# Mutational analysis of a nanobody designed against a nickel-type superoxide dismutase maturation protease

Target sequence: MLPMDGLRASQAGDYWRWLCRRYRRFRVTGRSMLPTLNPGTELLYNPHAYQQQAPAPGDIVIAQHPQQPDLPIVKRVELILPDGAIVLRGDNRAESSDSLAFGPVAPALILGRVICTFP

Starting nanobody (VHH) sequence: QVQLVESGGGLVQAGGSLRLSCAASGFTLSEYDMNWFRRAPGKEREFVAAISRIRDSTFYTDSVQGRFTISRDHAKNTVSLQMNSLRPEDTAVYYCAAHRIRGGRSTTYWGQGTRVTVSA

Co-folded model of the target and the binder:
């Protein structure tokens, strides 16, 4: 798979306004995805990316925290278990609360795939 | 020609240690996430441990955390499970599995299993 340390910035003009209607916005609030995503970074994610295919290792996703149902989080897919459960890790291993703390997550908790950052 | 062969199972007393090994032939383990699953008598197969192909990150089920260690030897094309402080409830057939997702498609190869019996 491609090395995925960062995401491309969104394109300007009417194109990114169209993307904002199609995709959902997410603001990074923690340090768990450093250096890939800084706190305060705005993202677009595709909430339909996984309706017909499973997440892949390396994808950056928005997921529902399995123990805090109103808390969406951003993490990277580290691996997929044979039973379909998904292991999530932050890129900042020292400062991430992820599947090392709450275990693999069910696919249903994956809310979408991050596609880009935008200004 | 794709094959996973587990070895190292046997009978051991509680508190003892055992090392399982899984050798791959016909494919390269570095391209797969490697897993150990186990099936105890009368129970369904359950996840035990995984090691990712990217960075060799490791994950364990709660009941074995701190007692079992999964490792991979890329040069020997093997994955191992070091099992310490064994308990009778660890008694099971242990299976090695190679797993990956490509283009949304899951591929899994399973070994035949190796029996571990932990006596009180």
């Amino acid at each position: 798979m491609l090395p995925m340390d960062g995401l491309r910035a969104s394109q300007a003009g009417d194109y990114w306004r169209w993307l904002c209607r199609r995709y959902r916005r997410f603001r990074v609030t923690g340090r768990s995805m450093l250096p890939t995503l800084n706190p305060g970074t705005e993202l677009l994610y595709n909430p339909h990316a996984y309706q017909q295919q499973a997440p892949a290792p390396g994808d950056i996703v928005i997921a529902q925290h399995p123990q805090q149902p109103d808390l969406p989080i951003v993490k990277r897919v580290e691996l997929i278990l044979p039973d379909g459960a998904i292991v999530l890790r932050g890129d900042n291993r020292a400062e991430s609360s992820d599947s090392l703390a709450f275990g693999p997550v069910a696919p249903a908790l994956i809310l979408g795939r991050v596609i880009c950052t935008f200004p | 020609q794709v094959q996973l062969v587990e070895s190292g199972g046997g009978l051991v007393q509680a508190g003892g240690s055992l090392r399982l090994s899984c050798a791959a032939s016909g494919f390269t383990l570095s391209e797969y996430d490697m897993n150990w699953f186990r099936r105890a008598p009368g129970k369904e197969r359950e996840f035990v441990a995984a090691i990712s192909r990217i960075r060799d990150s490791t994950f364990y089920t709660d009941s074995v955390q701190g007692r079992f260690t999964i490792s991979r030897d890329h040069a020997k094309n093997t994955v191992s499970l070091q099992m310490n402080s064994l308990r009778p409830e660890d008694t099971a057939v242990y299976y090695c599995a190679a797993h990956r997702i490509r283009g949304g498609r899951s591929t899994t190869y399973w070994g035949q299993g190796t029996r571990v019996t932990v006596s009180a």

The target was a nickel-type superoxide dismutase maturation protease from the Terrabacteria group, or possibly one domain of it. Its site centred on the strand carrying E78, L79, I80 and L81, followed by P82 and flanked by the A54 to P57 loop. The starting binder met target E78 with its second complementarity-determining region (CDR2), and surrounded target P82 with CDR1, CDR3 and framework residues.

All structures and binding outcomes below were computed, not measured. Residues are numbered sequentially along each chain, not by an antibody scheme. Each trial mutated the best binder so far, called the reference, and was compared with it.

## 1. Positions 101 and 106

The first trial combined I to V at position 101 with S to L at position 106, both in CDR3. I101 had rested against target I80, while S106 had no stable contact. The variant was predicted to match the reference as a binder, and was not adopted. V101 touched target A56 and I80, and L106 and the G104 backbone engaged target A54. Binder F59 exchanged target E78, L79 and R89 for P104, so gains and losses may have cancelled.

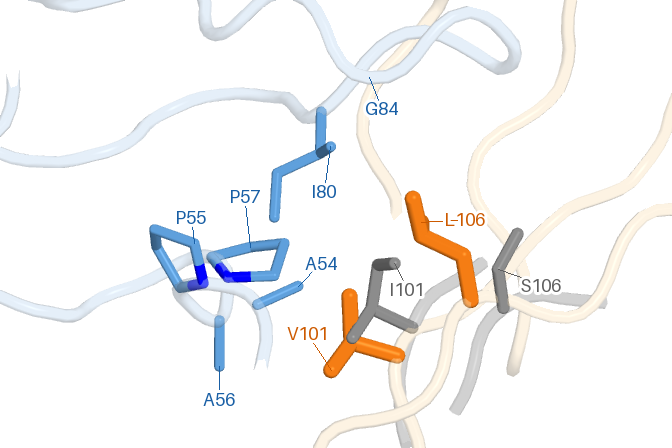
I to V at position 101 and S to L at position 106, with old side chains gray, new ones orange, and target residues including A54, A56 and I80 blue. In every panel, a dashed line is a polar contact in that particular model; the text goes by what most predictions agree on, which may be fewer bonds.

## 2. Positions 52 and 104

S to R at position 52 accompanied G to V at position 104. S52 had hydrogen-bonded to target E78, while G104 had no lasting partner. Predicted binding was lower than for the reference, and no reliable pose emerged. Either larger side chain might have crowded the interface.

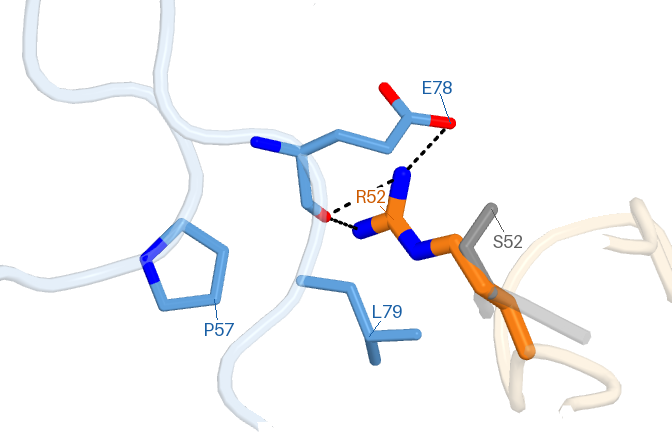
S to R at position 52, beside target P57, E78 and L79.

## 3. Position 106

S to L at position 106 was tested alone, replacing a serine without stable contacts. The mutation reduced modelled binding and left the pose uncertain. Comparison with trial 1 suggested that V101 had compensated for the leucine there.

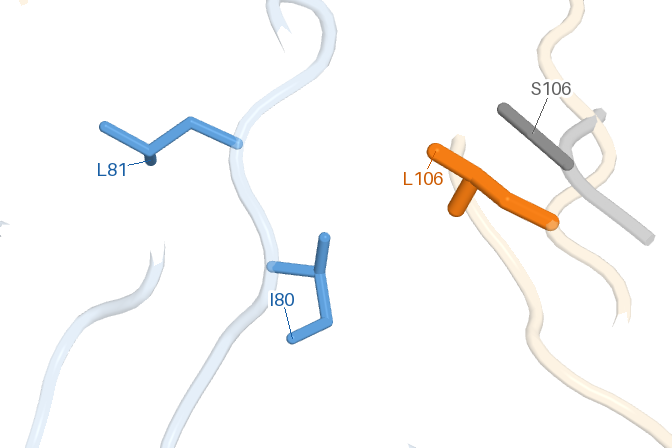
S to L at position 106, with target I80 and L81.

## 4. Position 53

R to Q at position 53 replaced a CDR2 arginine that only grazed target P57. The variant was predicted to outperform the reference by a wide margin, and became the new reference.

Q53 made no persistent contact itself. However, binder D33 gained a hydrogen bond to the target I80 backbone and I54 settled against target P57 and E78, while F59 lost target E78, L79 and R89. Removing a long, charged side chain may have let neighbouring residues seat better.

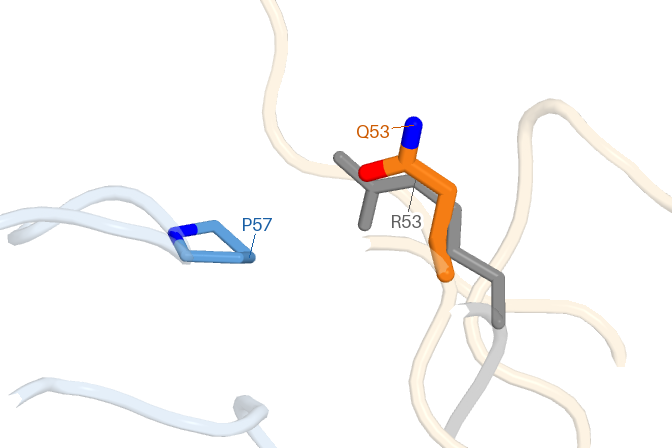
R to Q at position 53, near target P57.

## 5. Positions 101 and 106

I to V at position 101 and S to L at position 106 were retested with Q53 present. I101 had lightly touched target A54, P55, P57 and I80, and S106 had no steady partner. Predicted binding was far lower than for the reference, with no dependable pose. The pair's effect thus appeared to depend on the surrounding sequence.

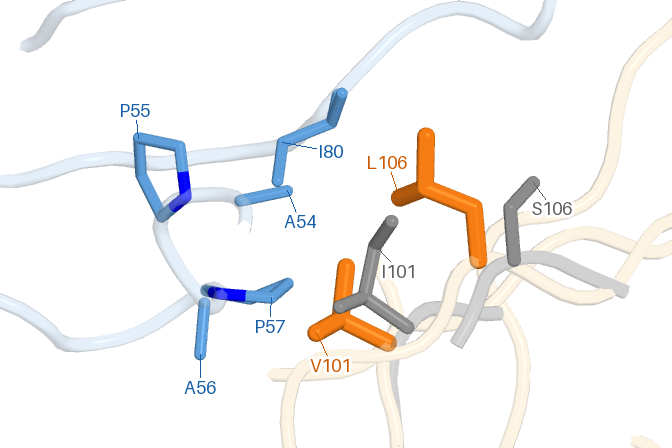
I to V at position 101 and S to L at position 106, with target A54 to P57 and I80.

## 6. Position 106

S to L at position 106 alone again replaced the unengaged serine. In this binder it sharply reduced computed binding, and the complex could not be modelled confidently. The serine's contacts offered no explanation.

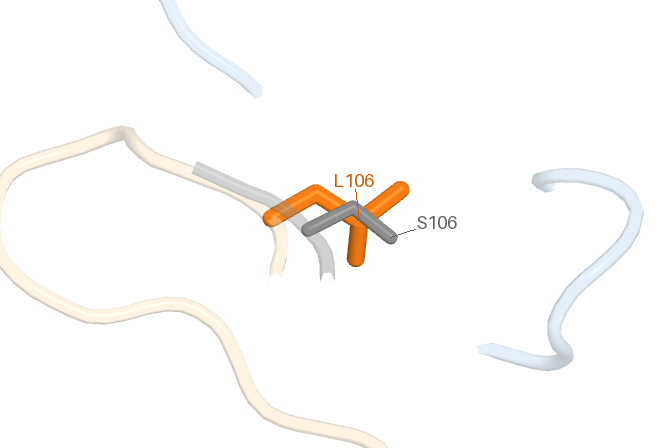
S to L at position 106, with no target residue close enough to draw.

## 7. Positions 106 and 108

S to L at position 106 was paired with T to S at position 108. Of the original residues, only T108 had a steady partner, target P82. The reference was predicted to remain much the better binder, and the variant's pose was unresolved. Because leucine alone had also fared badly, the effect of shortening residue 108 was unclear.

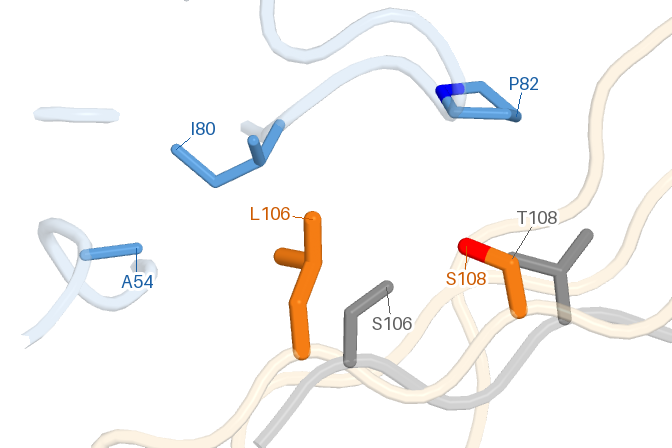
S to L at position 106 and T to S at position 108, with target A54, I80 and P82.

## 8. Position 99

H to A at position 99 removed a CDR3 ring that lay against target I80, L81 and P82. Modelled binding fell far below that of the reference. A99 only brushed target I80 and P82, and binder D33 lost its hydrogen bond to the target backbone. The small methyl group probably left a gap.

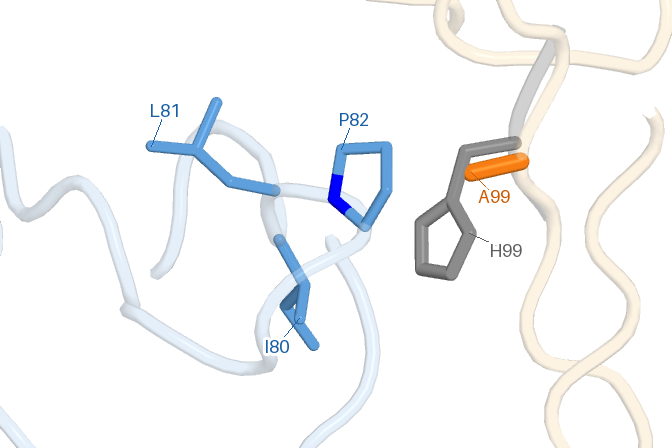
H to A at position 99, beside target I80, L81 and P82.

## 9. Positions 35 and 55

N to W at position 35 accompanied R to Y at position 55. N35 had touched target P82. R55 had formed salt bridges with target E78 and D91, despite the nearby positive charges of target R76 and R93. The mutations greatly reduced predicted binding, leaving no trustworthy pose. Tryptophan's bulk, the lost charge or both could have been responsible.

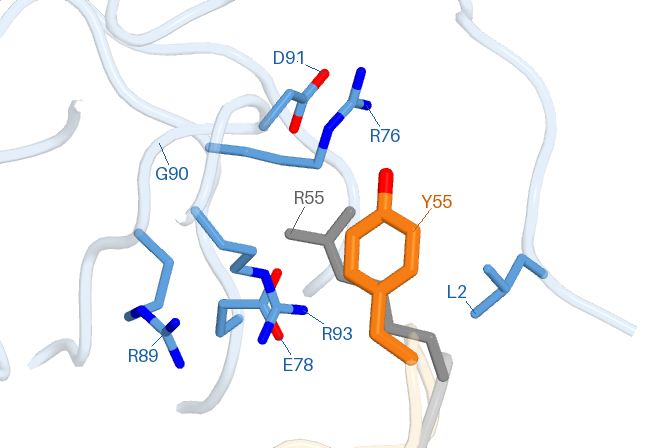
R to Y at position 55, among target R76, E78, D91 and R93.

## 10. Positions 99 and 106

H to A at position 99 was combined with S to L at position 106. H99 had covered target I80 to P82, whereas S106 lacked a stable contact. The variant was predicted to outperform the reference, and both mutations were carried forward.

A99 rested on target P82, L106 lightly touched target I80 to G84, and binder G104 gained a backbone-to-backbone hydrogen bond with target A54. Each mutation alone had been strongly unfavourable in the same background, so the gain belonged to the pair. Removing the histidine may have let CDR3 rearrange, with leucine partly occupying the vacated space.

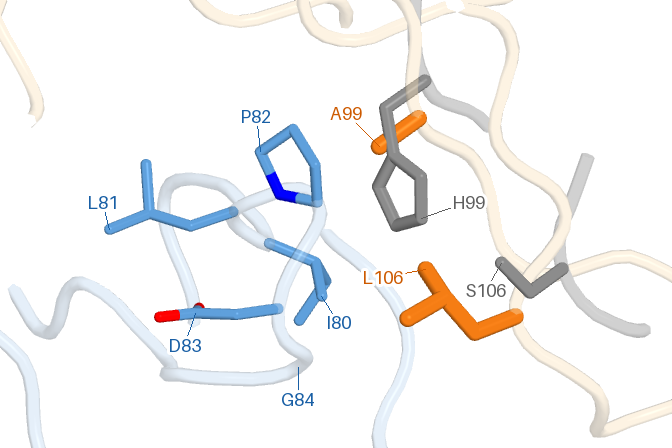
H to A at position 99 and S to L at position 106, along target I80 to G84.

## 11. Position 55

R to Q at position 55 replaced the arginine bridging target E78 and D91. Predicted binding was far lower than for the new reference. Q55 found no lasting partner, and binder D33 and S52 lost their hydrogen bonds, although S57 gained one to target E78. The salt bridges had probably anchored CDR2 in a way that neutral glutamine could not.

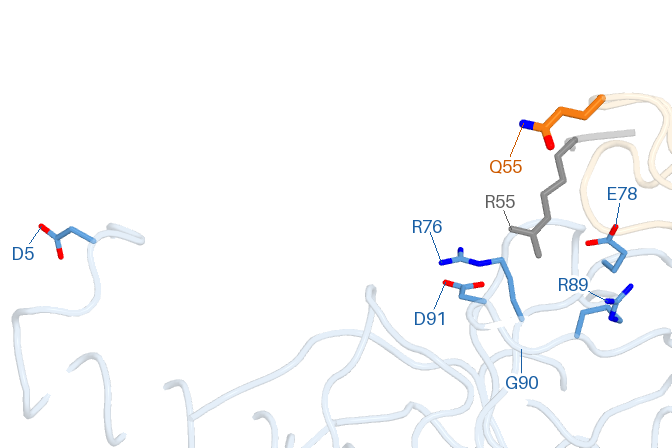
R to Q at position 55, near target R76, E78 and D91.

## 12. Position 57

S to R at position 57 replaced a CDR2 serine lying against target E78. The mutation reduced computed binding. R57 formed a salt bridge with target E78 but approached the positive target R93, while binder D33 and S52 lost their hydrogen bonds and A50 left target L79. Repulsion and disturbed packing apparently outweighed the new ion pair.

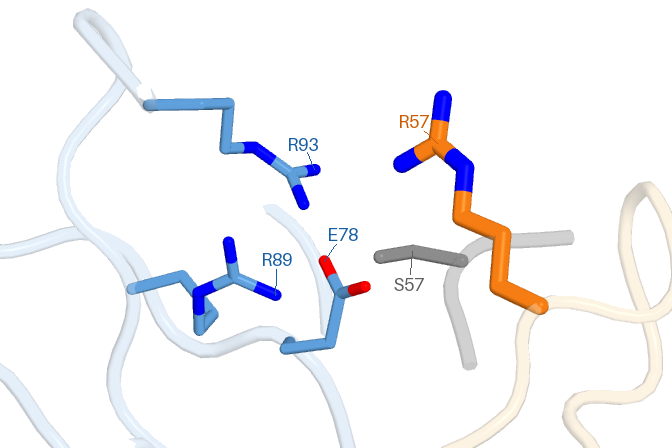
S to R at position 57, with target E78, R89 and R93.

## 13. Position 52

S to I at position 52 replaced a serine that hydrogen-bonded to target E78 and touched target L79. The reference was predicted to bind far better, and the variant could not be placed reliably. Branched isoleucine lacks a hydroxyl and probably fitted this polar spot poorly. A size limit would also be consistent with arginine in trial 2.

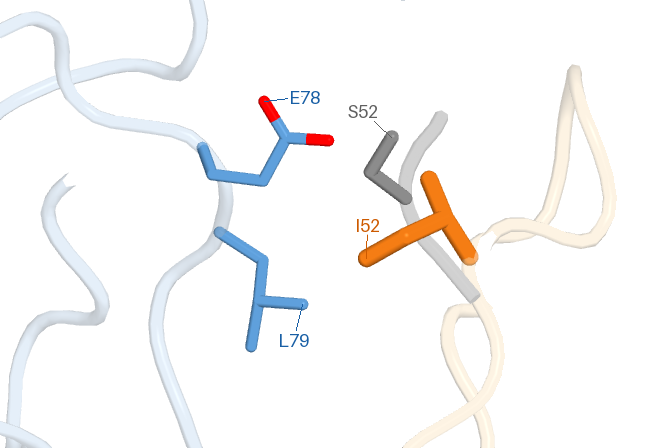
S to I at position 52, beside target E78 and L79.

## 14. Position 33

D to L at position 33 replaced a CDR1 aspartate that touched target L79 and hydrogen-bonded to the target I80 backbone. Modelled binding was far lower than for the reference, with no convincing pose. Leucine has a similar shape but no side-chain hydrogen-bond acceptor, suggesting that the polar contact mattered.

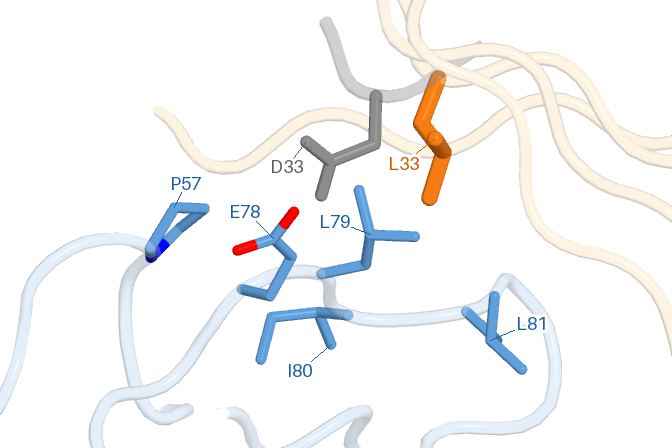
D to L at position 33, along target E78 to L81.

## 15. Position 35

N to I at position 35 replaced a CDR1 asparagine abutting target P82. The mutation greatly reduced predicted binding and left the binder's placement uncertain. Together with trial 9, this suggested that a compact polar residue suited the position better than a hydrophobic one.

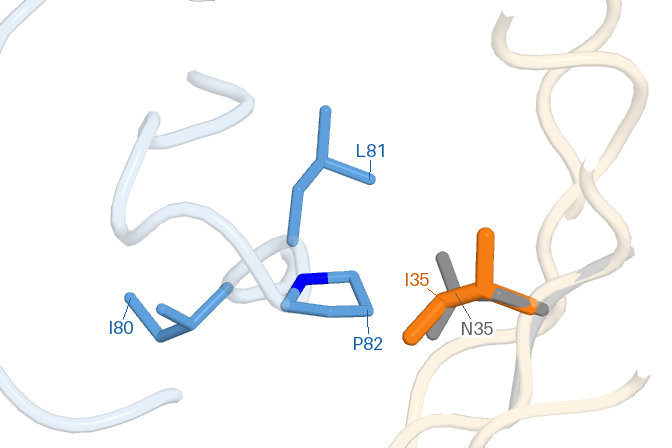
N to I at position 35, laid onto the earlier design's pose, with target I80, L81 and P82.

## 16. Position 108

T to L at position 108 enlarged a CDR3 residue that touched target P82. The reference was expected to remain by far the better binder, and the variant had no well-defined pose. Leucine may have overfilled the space around the proline, though shrinking to serine had brought no rescue in trial 7.

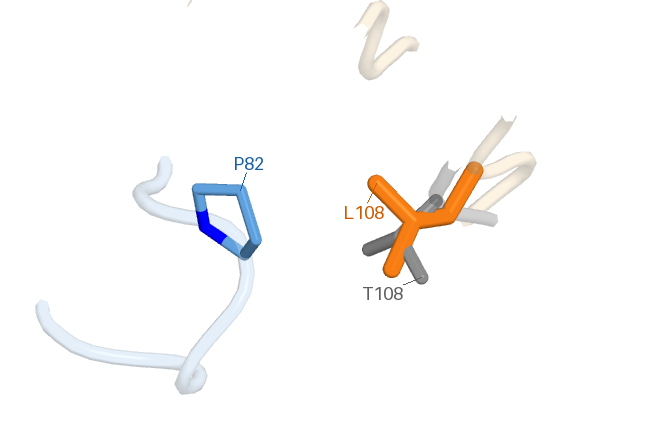
T to L at position 108, beside target P82.

## 17. Positions 55 and 106

R to S at position 55 accompanied L to I at position 106. R55 had paired with target E78 and D91, and L106 had skimmed target I80 to G84. Predicted binding was far lower than for the reference, without a reliable pose. Loss of the salt bridges could have sufficed, as in trial 11, so the isoleucine's effect remained unknown.

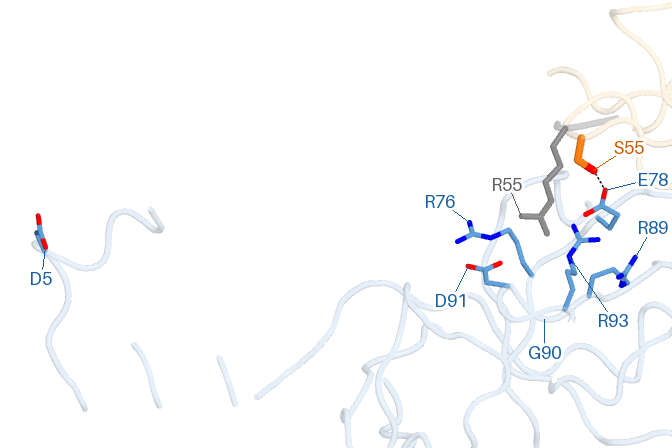
R to S at position 55, among target R76, E78, D91 and R93.

## The final design and what the target favours

The best design came from trial 10: QVQLVESGGGLVQAGGSLRLSCAASGFTLSEYDMNWFRRAPGKEREFVAAISQIRDSTFYTDSVQGRFTISRDHAKNTVSLQMNSLRPEDTAVYYCAAARIRGGRLTTYWGQGTRVTVSA

It carried R to Q at position 53, H to A at position 99 and S to L at position 106. It was predicted to bind far better than the starting nanobody, through a confidently modelled interface.

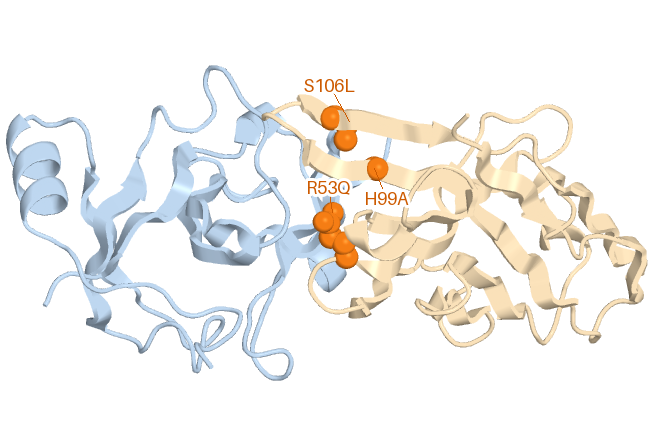
The final complex, with the target pale blue, the binder pale orange and side chains that differ from the start as orange spheres.

The predictions favoured a binder with specific polar anchors: a positive R55 for target E78 and D91, a small hydroxyl-bearing S52 for target E78, and the acceptor D33 for the target I80 backbone. Target P82 was enclosed by the binder's compact N35, A99 and T108 and aromatic F37 and W110. Hydrophobic contacts extended the interface, with binder F47 on target L81, I54 and I101 on target P57, and F59 on target V87 and L100.

The predictions also favoured glutamine over arginine at binder position 53, and A99 and L106 only as a pair. They argued against removing the charge at position 55, adding arginine at position 57, and substituting bulky hydrophobic side chains at positions 33, 35, 52 or 108.